Q: The target is a zeta toxin domain-containing protein from Leotiomycetes incertae sedis: MAKNNITLPEALRTALQSSASDPRRVVLMTCGIAGAGKSTLSKTVVAQFPSFIRLSIDVYVYDKYAAYAKDYAPSNYESYQDEAEDALQIRLREILHSRENDVVLDFAFAFREMRDEYRRIIDEEGARAVLVYLPCDRATLWGRIQARENARLDADSAFKMTSERLDMYLGGFEAPMDEEQIVIRQPEVS

The starting minibinder has 65 residues: VRLSDLLVPDAELDEFVETFRGFRAESSPRESIQQLKAFLAERFPDDPEKAFHVYRRVFRAFFPQ

Backbone model:
Amino acid sequence: MAKNNITLPEALRTALQSSASDPRRVVLMTCGIAGAGKSTLSKTVVAQFPSFIRLSIDVYVYDKYAAYAKDYAPSNYESYQDEAEDALQIRLREILHSRENDVVLDFAFAFREMRDEYRRIIDEEGARAVLVYLPCDRATLWGRIQARENARLDADSAFKMTSERLDMYLGGFEAPMDEEQIVIRQPEVS
Amino acid sequence: VRLSDLLVPDAELDEFVETFRGFRAESSPRESIQQLKAFLAERFPDDPEKAFHVYRRVFRAFFPQ
């Protein structure tokens, strides 16, 4: 489990590198539903590209508020996510202003307008955005979610993902269409 | 503009949450989300950034990340 690296396609490896003809820093935006592999991808990028710093909403909330499902009501989580995003936007701008590092944003980026907002921020800071989309079919997502919940018996009540909730996530997810992107397809479960 | 600057009063957010609950009771998940977006776009016709942030807050109130 600790070694769940993915193979980065060559198109992504090329997109993540700065060059003399385009020396701008890179911001990788991950896009996918929970369970699609965004965190595994982000950790692989940091491991293979030393210039990259990973920013993660979940890590921020965990570091500041510890085990949110154990120490406070789940309803507070949304306000903590807003706080995390505000703080991480400031941090993103600080990193990019220094011109020293690249960034991977380990966020879901489920909404087109959020992706457009971050593209504007990245452009304002003189960097270039790369969007990677991790499509994942419902059966694979469901299987991963069920396997995670079974392994975390203590947290079942705080992280119950029902079939109805997954369908609402899928219904609200705005897959990238007519957006420049790199797609990493995973083997389907059928 | 910071995301915290796009907030609405708690009573107004509660109104939007109840409105979305009504959509969910009568429509499929995809339709109810489209109805919520349309409702908020009409409520904030001159401030699409605010409409989107309020949509995110209402959506996340029902579906924690």
């Amino acid at each position: 489990m600790a070694k769940n690296n993915i193979t980065l396609p060559e198109a992504l490896r090329t997109a993540l590198q700065s060059s003399a003809s385009d020396p701008r820093r890179v911001v990788l935006m991950t896009c996918g539903i929970a369970g699609a592999g965004k965190s595994t991808l982000s950790k692989t990028v940091v491991a293979q590209f030393p210039s990259f710093i990973r920013l993660s909403i979940d890590v921020y909330v965990y570091d500041k508020y510890a085990a949110y499902a154990k120490d406070y009501a789940p309803s507070n989580y949304e306000s903590y996510q807003d706080e995390a995003e505000d703080a991480l936007q400031i941090r993103l701008r600080e990193i990019l202003h220094s011109r020293e590092n690249d960034v991977v944003l380990d966020f879901a980026f489920a909404f087109r307008e959020m992706r457009d907002e971050y593209r504007r921020i990245i452009d304002e800071e003189g960097a270039r955005a790369v969007l990677v989309y991790l499509p994942c079919d419902r059966a694979t997502l469901w299987g991963r979610i069920q396997a995670r919940e079974n392994a975390r018996l203590d947290a079942d009540s705080a992280f119950k993902m029902t079939s109805e909730r997954l369908d609402m996530y899928l219904g609200g997810f705005e897959a990238p269409m007519d957006e420049e992107q790199i797609v990493i397809r995973q083997p389907e479960v059928s | 503009v910071r995301l915290s600057d796009l907030l609405v009063p708690d009573a107004e957010l509660d109104e939007f949450v109840e409105t979305f609950r009504g959509f969910r009771a009568e429509s499929s998940p995809r339709e109810s989300i489209q109805q919520l977006k349309a409702f908020l776009a009409e409520r904030f016709p001159d401030d699409p950034e605010k409409a989107f942030h309020v949509y995110r807050r209402v959506f996340r109130a029902f579906f924690p990340q």

Where is the site?

A: It is mostly helical, with an acidic stretch (E78, D82, E85, D86) and a nonpolar patch (F111, M114, M168, Y169). Here, residues numbered above 65 are the target's, and the rest are the binder's. All structures and outcomes come from computation, not from experiment.

Q: What does the first step, F52N, do?

A: Predicted affinity is about unchanged, so the start is retained. Helix 3 trades an aromatic ring for a small amide, but neither version docks reliably enough to compare contacts.

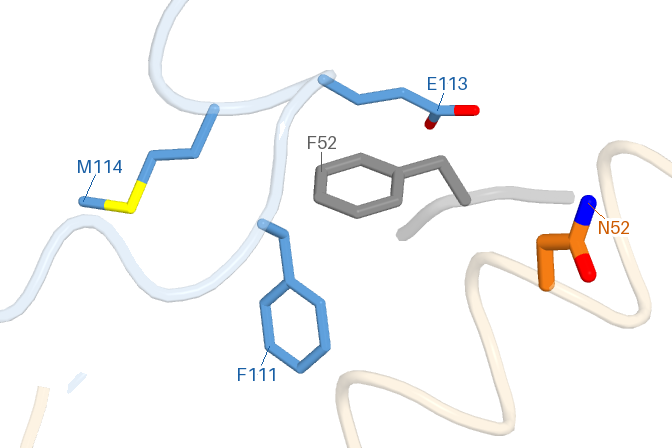
F52N near target F111, E113 and M114, with the old side chain gray, the new one orange and target residues blue. These views use one predicted model apiece and draw its polar contacts as dashes; the text goes by what most predictions agree on, which may be fewer bonds.

Q: And P64A?

A: Predicted affinity is higher, making this the best design so far. The binder now has a defined placement, with A64 of helix 3 resting against Y77 and hydrogen bonding to Y68 through its backbone. Removing proline's ring may free the backbone to fit.

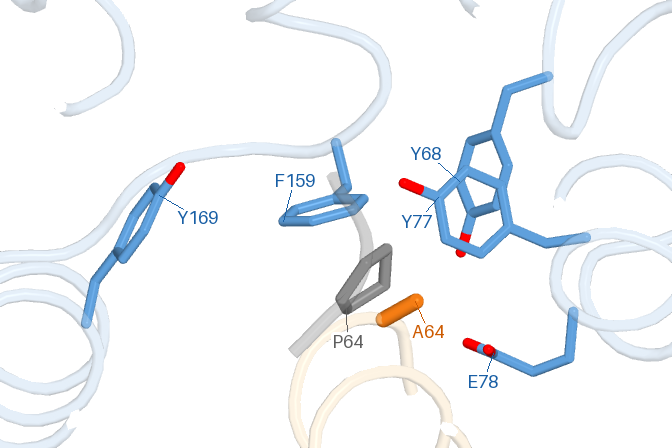
P64A beside target Y68, Y77 and E78.

Q: What about adding H53Y+F59I?

A: The pair is predicted to destabilize the complex and is dropped. In helix 3, H53 grazes E117 and F59 lies against F111, M168 and Y169; afterward, the docking is uncertain. Isoleucine may cover that patch less well than a ring, though either replacement could be responsible.

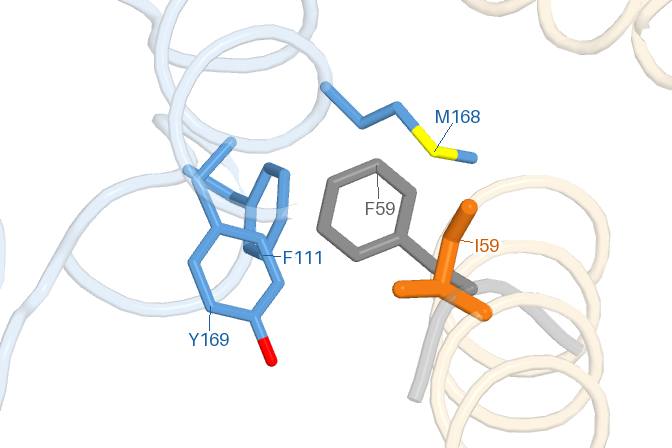
F59I with target F111, M168 and Y169.

Q: How does R56Y+R60N+A61N fare?

A: Predicted affinity is far lower. Beforehand, R56 forms a salt bridge with E85, R60 bridges E78 and D82, and the A61 backbone hydrogen bonds to E78. The variant cannot be placed reliably, perhaps because helix 3 offers the acidic stretch too little positive charge.

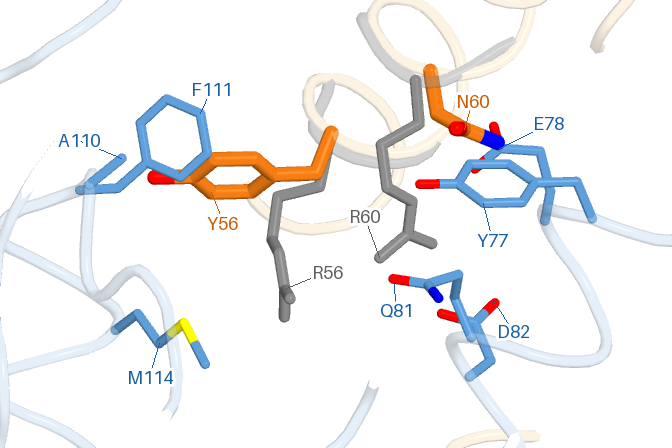
R60N and R56Y, overlaid on the earlier design's pose, near target E78, D82, F111 and M114.

Q: What happens with L3R+F63V?

A: Predicted affinity is far higher, and both are carried forward. Loop residue L3 lies against E85 and D86, whereas arginine forms salt bridges with D82, D86 and E117. In helix 3, V63 keeps the backbone bond to R165 and the Y169 contact but gives up phenylalanine's wider packing. Charge matching may help, but this step cannot divide the credit.

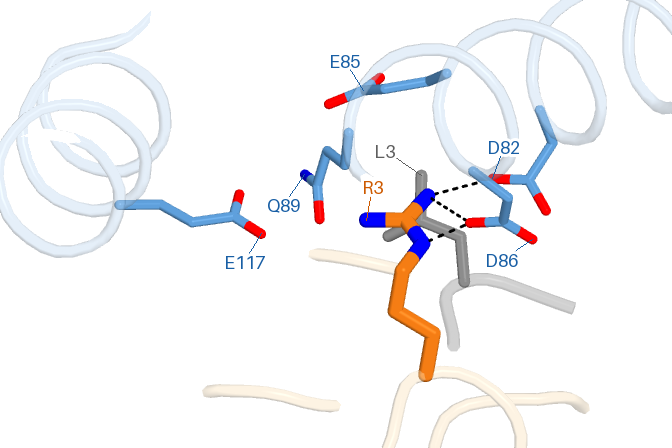
L3R among target D82, E85, D86 and E117.

Q: And H53R+R56M+R57Y?

A: These are predicted to destabilize the complex greatly. R53 finds no lasting partner, M56 keeps F111 but loses E85 and M114, and Y57 only brushes E78, where arginine forms a salt bridge. R3 also lets go of D82 and D86. Charge at 53 apparently cannot make up for these losses.

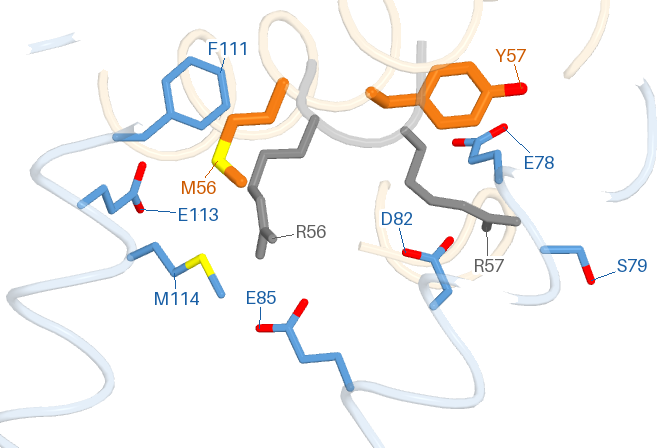
R56M and R57Y with target E78, E85, F111 and M114.

Q: What does R30F+R56E+F62L do?

A: It leaves predicted affinity much lower. F30 in helix 2 settles against G171, and L62 retains the M168 contact. E56, however, puts a negative charge beside E85, and R60 shifts from E78 and D82 to E85. Repulsion is a plausible cause, though it is not isolated.

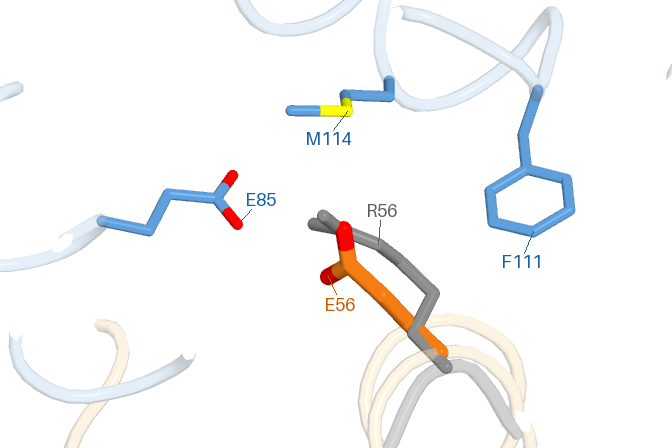
R56E near target E85, F111 and M114.

Q: How about K37A+F52Y+H53Q?

A: Strong destabilization is predicted. Alanine removes the salt bridge from helix 2 to E174, Y52 keeps F111 and E113 but loses M114, and Q53 gives up a faint touch on D82. R56 also leaves M114, so lost charge pairing and looser packing may both contribute.

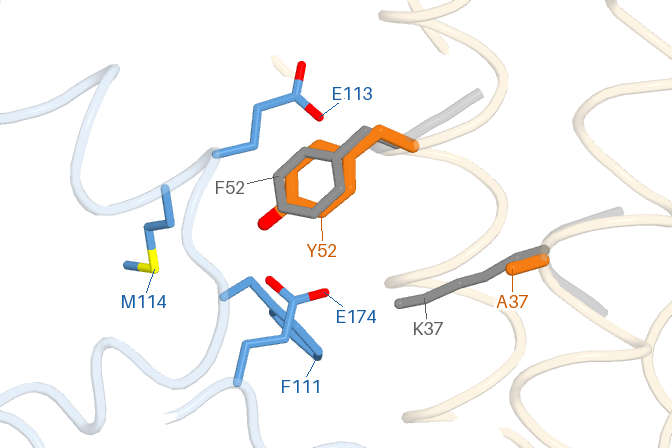
F52Y and K37A with target F111, E113, M114 and E174.

Q: And R24M+R30T?

A: Predicted affinity is lower. In helix 1, methionine preserves the packing against M168 but cannot replace the salt bridge from R24 to E164. Position 30 hardly reaches the target with either side chain.

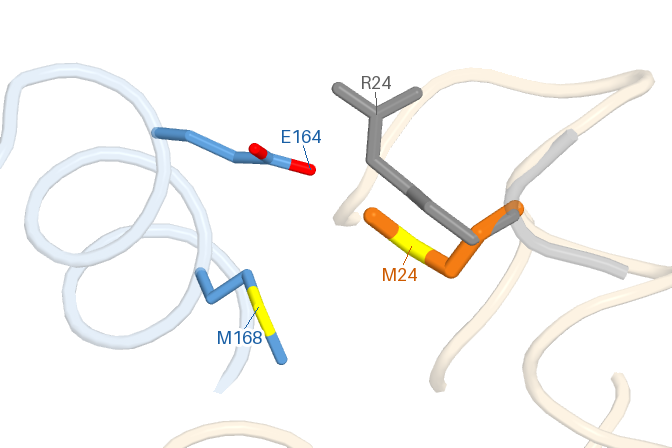
R24M beside target E164 and M168.

Q: What does R57Y do alone?

A: It is predicted to destabilize the complex. Tyrosine still lies against E78 but has no charge to pair with it. The loop changes too: R3 loses D82 and D86, while R2 picks up D86.

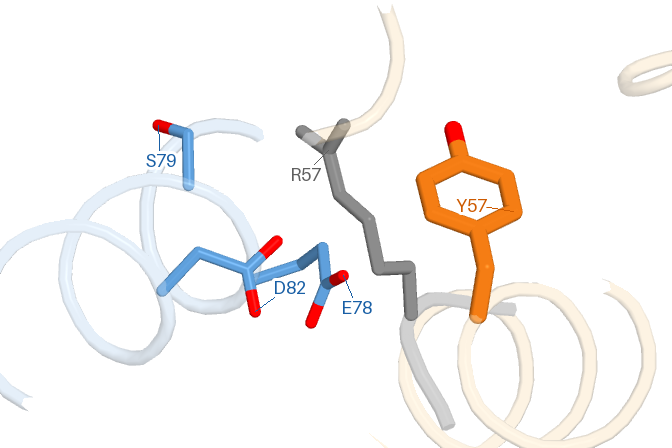
R57Y with target E78, S79 and D82.

Q: And R24M alone?

A: This replacement lowers predicted affinity. M24 still meets M168, but the E164 salt bridge is gone and I33 slips off M168. Arginine seems to serve twice here, packing with its stem and pairing with its tip.

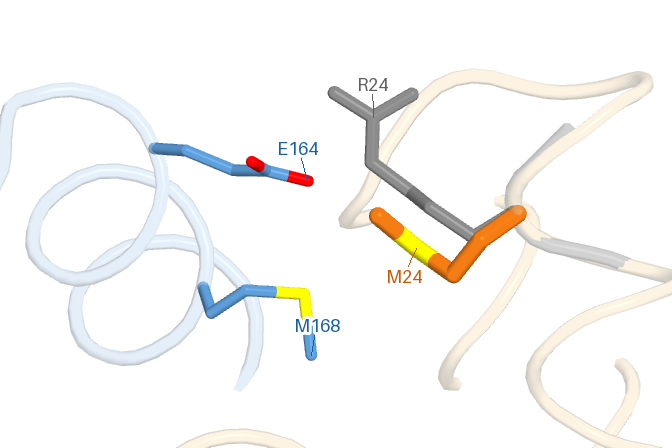
R24M near target E164 and M168.

Q: What about R30K?

A: Predicted affinity stays about level, and R30 is retained. Arginine skims L170 and G171, and lysine skims only G171, so there seems little to gain or lose from this similar side chain.

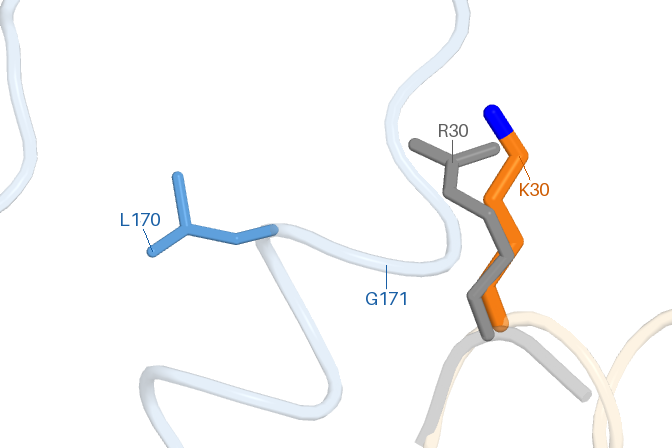
R30K beside target L170 and G171.

Q: How does R3S fare?

A: There is little change in predicted affinity, so R3 stays. Serine loses the salt bridges to D82, D86 and E117, but neighboring R2 takes up D82 and E85, which may compensate. The earlier gain from L3R+F63V thus need not depend on arginine at 3.

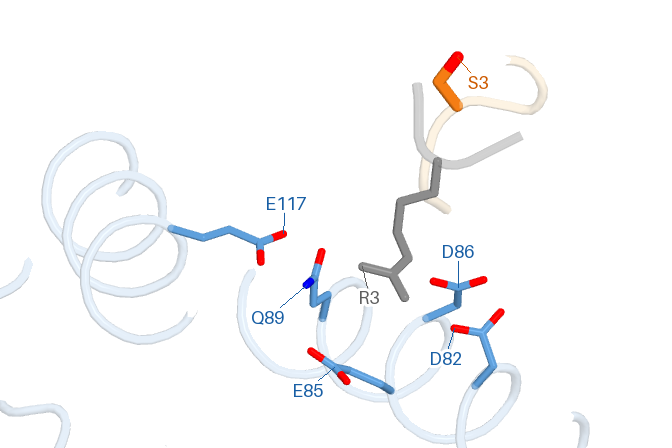
R3S among target D82, E85, D86 and E117.

Q: And R30Q+K37Y+F59M?

A: Predicted affinity is far lower. The step removes the lysine that pairs with E174 and the ring that covers M168 and Y169, along with the peripheral R30. With no trustworthy placement for the variant, the new contacts are unknown.

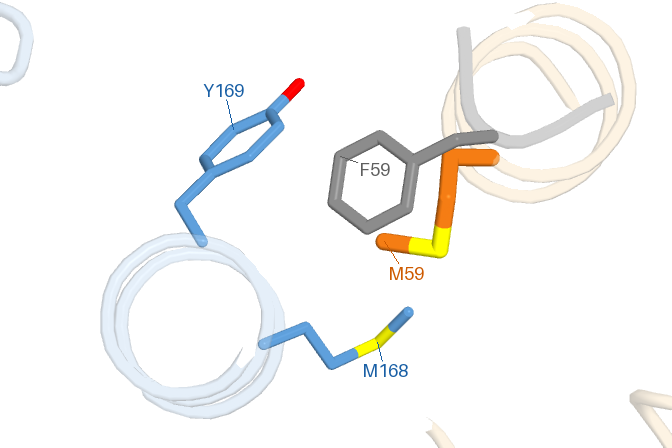
F59M with target M168 and Y169.

Q: What comes of L7R+K37R+R56Y?

A: Together they are predicted to stabilize the complex, giving the best design so far. Loop residue L7 has no lasting contact, but R7 pairs with D82 and D86. R37 keeps E174 and adds E113. Y56 gives up the E85 salt bridge while staying against F111 and M114, and R57 gains D82. The new charge pairs may outweigh the lost one, though no replacement is isolated.

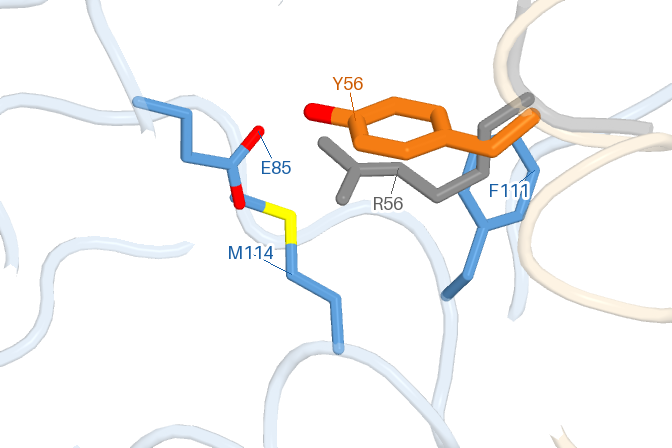
R56Y near target E85, F111 and M114.

Q: What does F20V do to that design?

A: Predicted affinity is essentially the same, and F20 is kept. Valine in helix 1 no longer reaches M168, while Y56 gains a hydrogen bond to E85. Other binder residues also cover M168, which may make this ring dispensable.

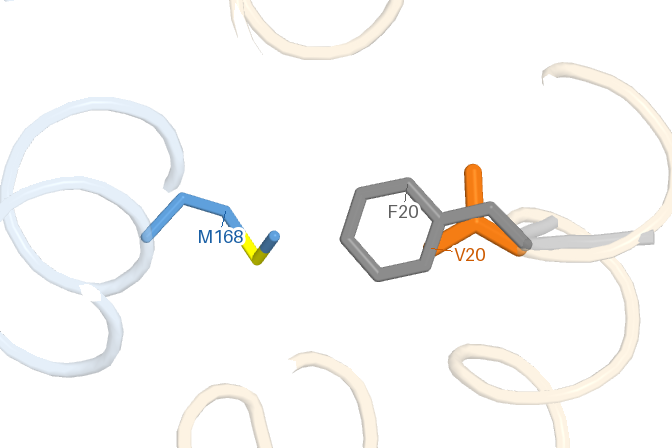
F20V beside target M168.

Q: And R57Y in this setting?

A: It is predicted to destabilize the complex severely. R57 here packs and pairs with both E78 and D82, whereas tyrosine merely grazes E78. R3 again loses its bridges to D82 and D86. The broader role of R57 may explain why the penalty is larger than before.

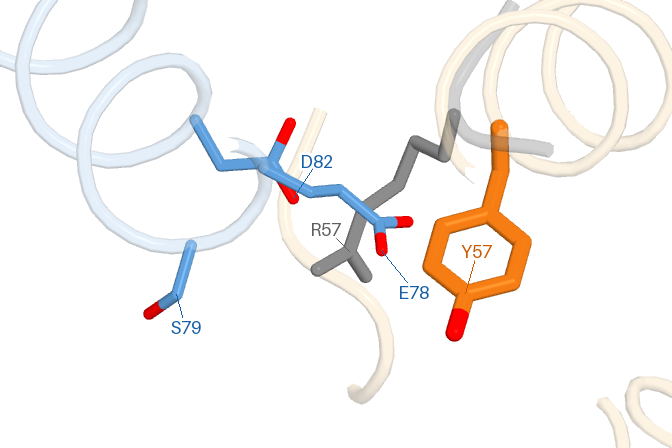
R57Y near target E78, S79 and D82.

Q: Which design is best overall?

A: The one carrying L3R+L7R+K37R+R56Y+F63V+P64A, with a confidently modelled interface and far higher predicted affinity than the start: VRRSDLRVPDAELDEFVETFRGFRAESSPRESIQQLRAFLAERFPDDPEKAFHVYYRVFRAFVAQ

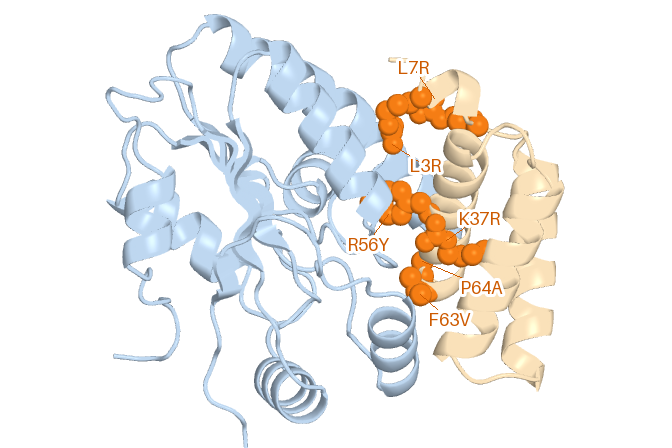
The whole final complex, with the target pale blue, the binder pale orange and side chains that differ from the start as orange spheres.

Q: What does this target want from a binder?

A: The predictions favor positive charges around a nonpolar center. R57 and R60 in helix 3, joined by loop arginines at 3 and 7, face the acidic stretch, while R37 pairs with E113 and E174. Single replacements support arginine most directly at 57 and 24.

In the center, aromatic F52, Y55, Y56 and F59 cover the patch formed by F111, M114, M168 and Y169, although no step isolates a benefit from any one ring. Near the chain's end, alanine is favored over proline at 64, and the backbone at 63 and 64 hydrogen bonds to the target. Positions 3, 20 and 30 tolerate the single replacements tried.

The predictions argue against tyrosine at 57 and methionine at 24. Less certainly, since the evidence comes from combined steps, they disfavor an acid at 56, neutral residues at 37 or 60, and losing the ring at 59.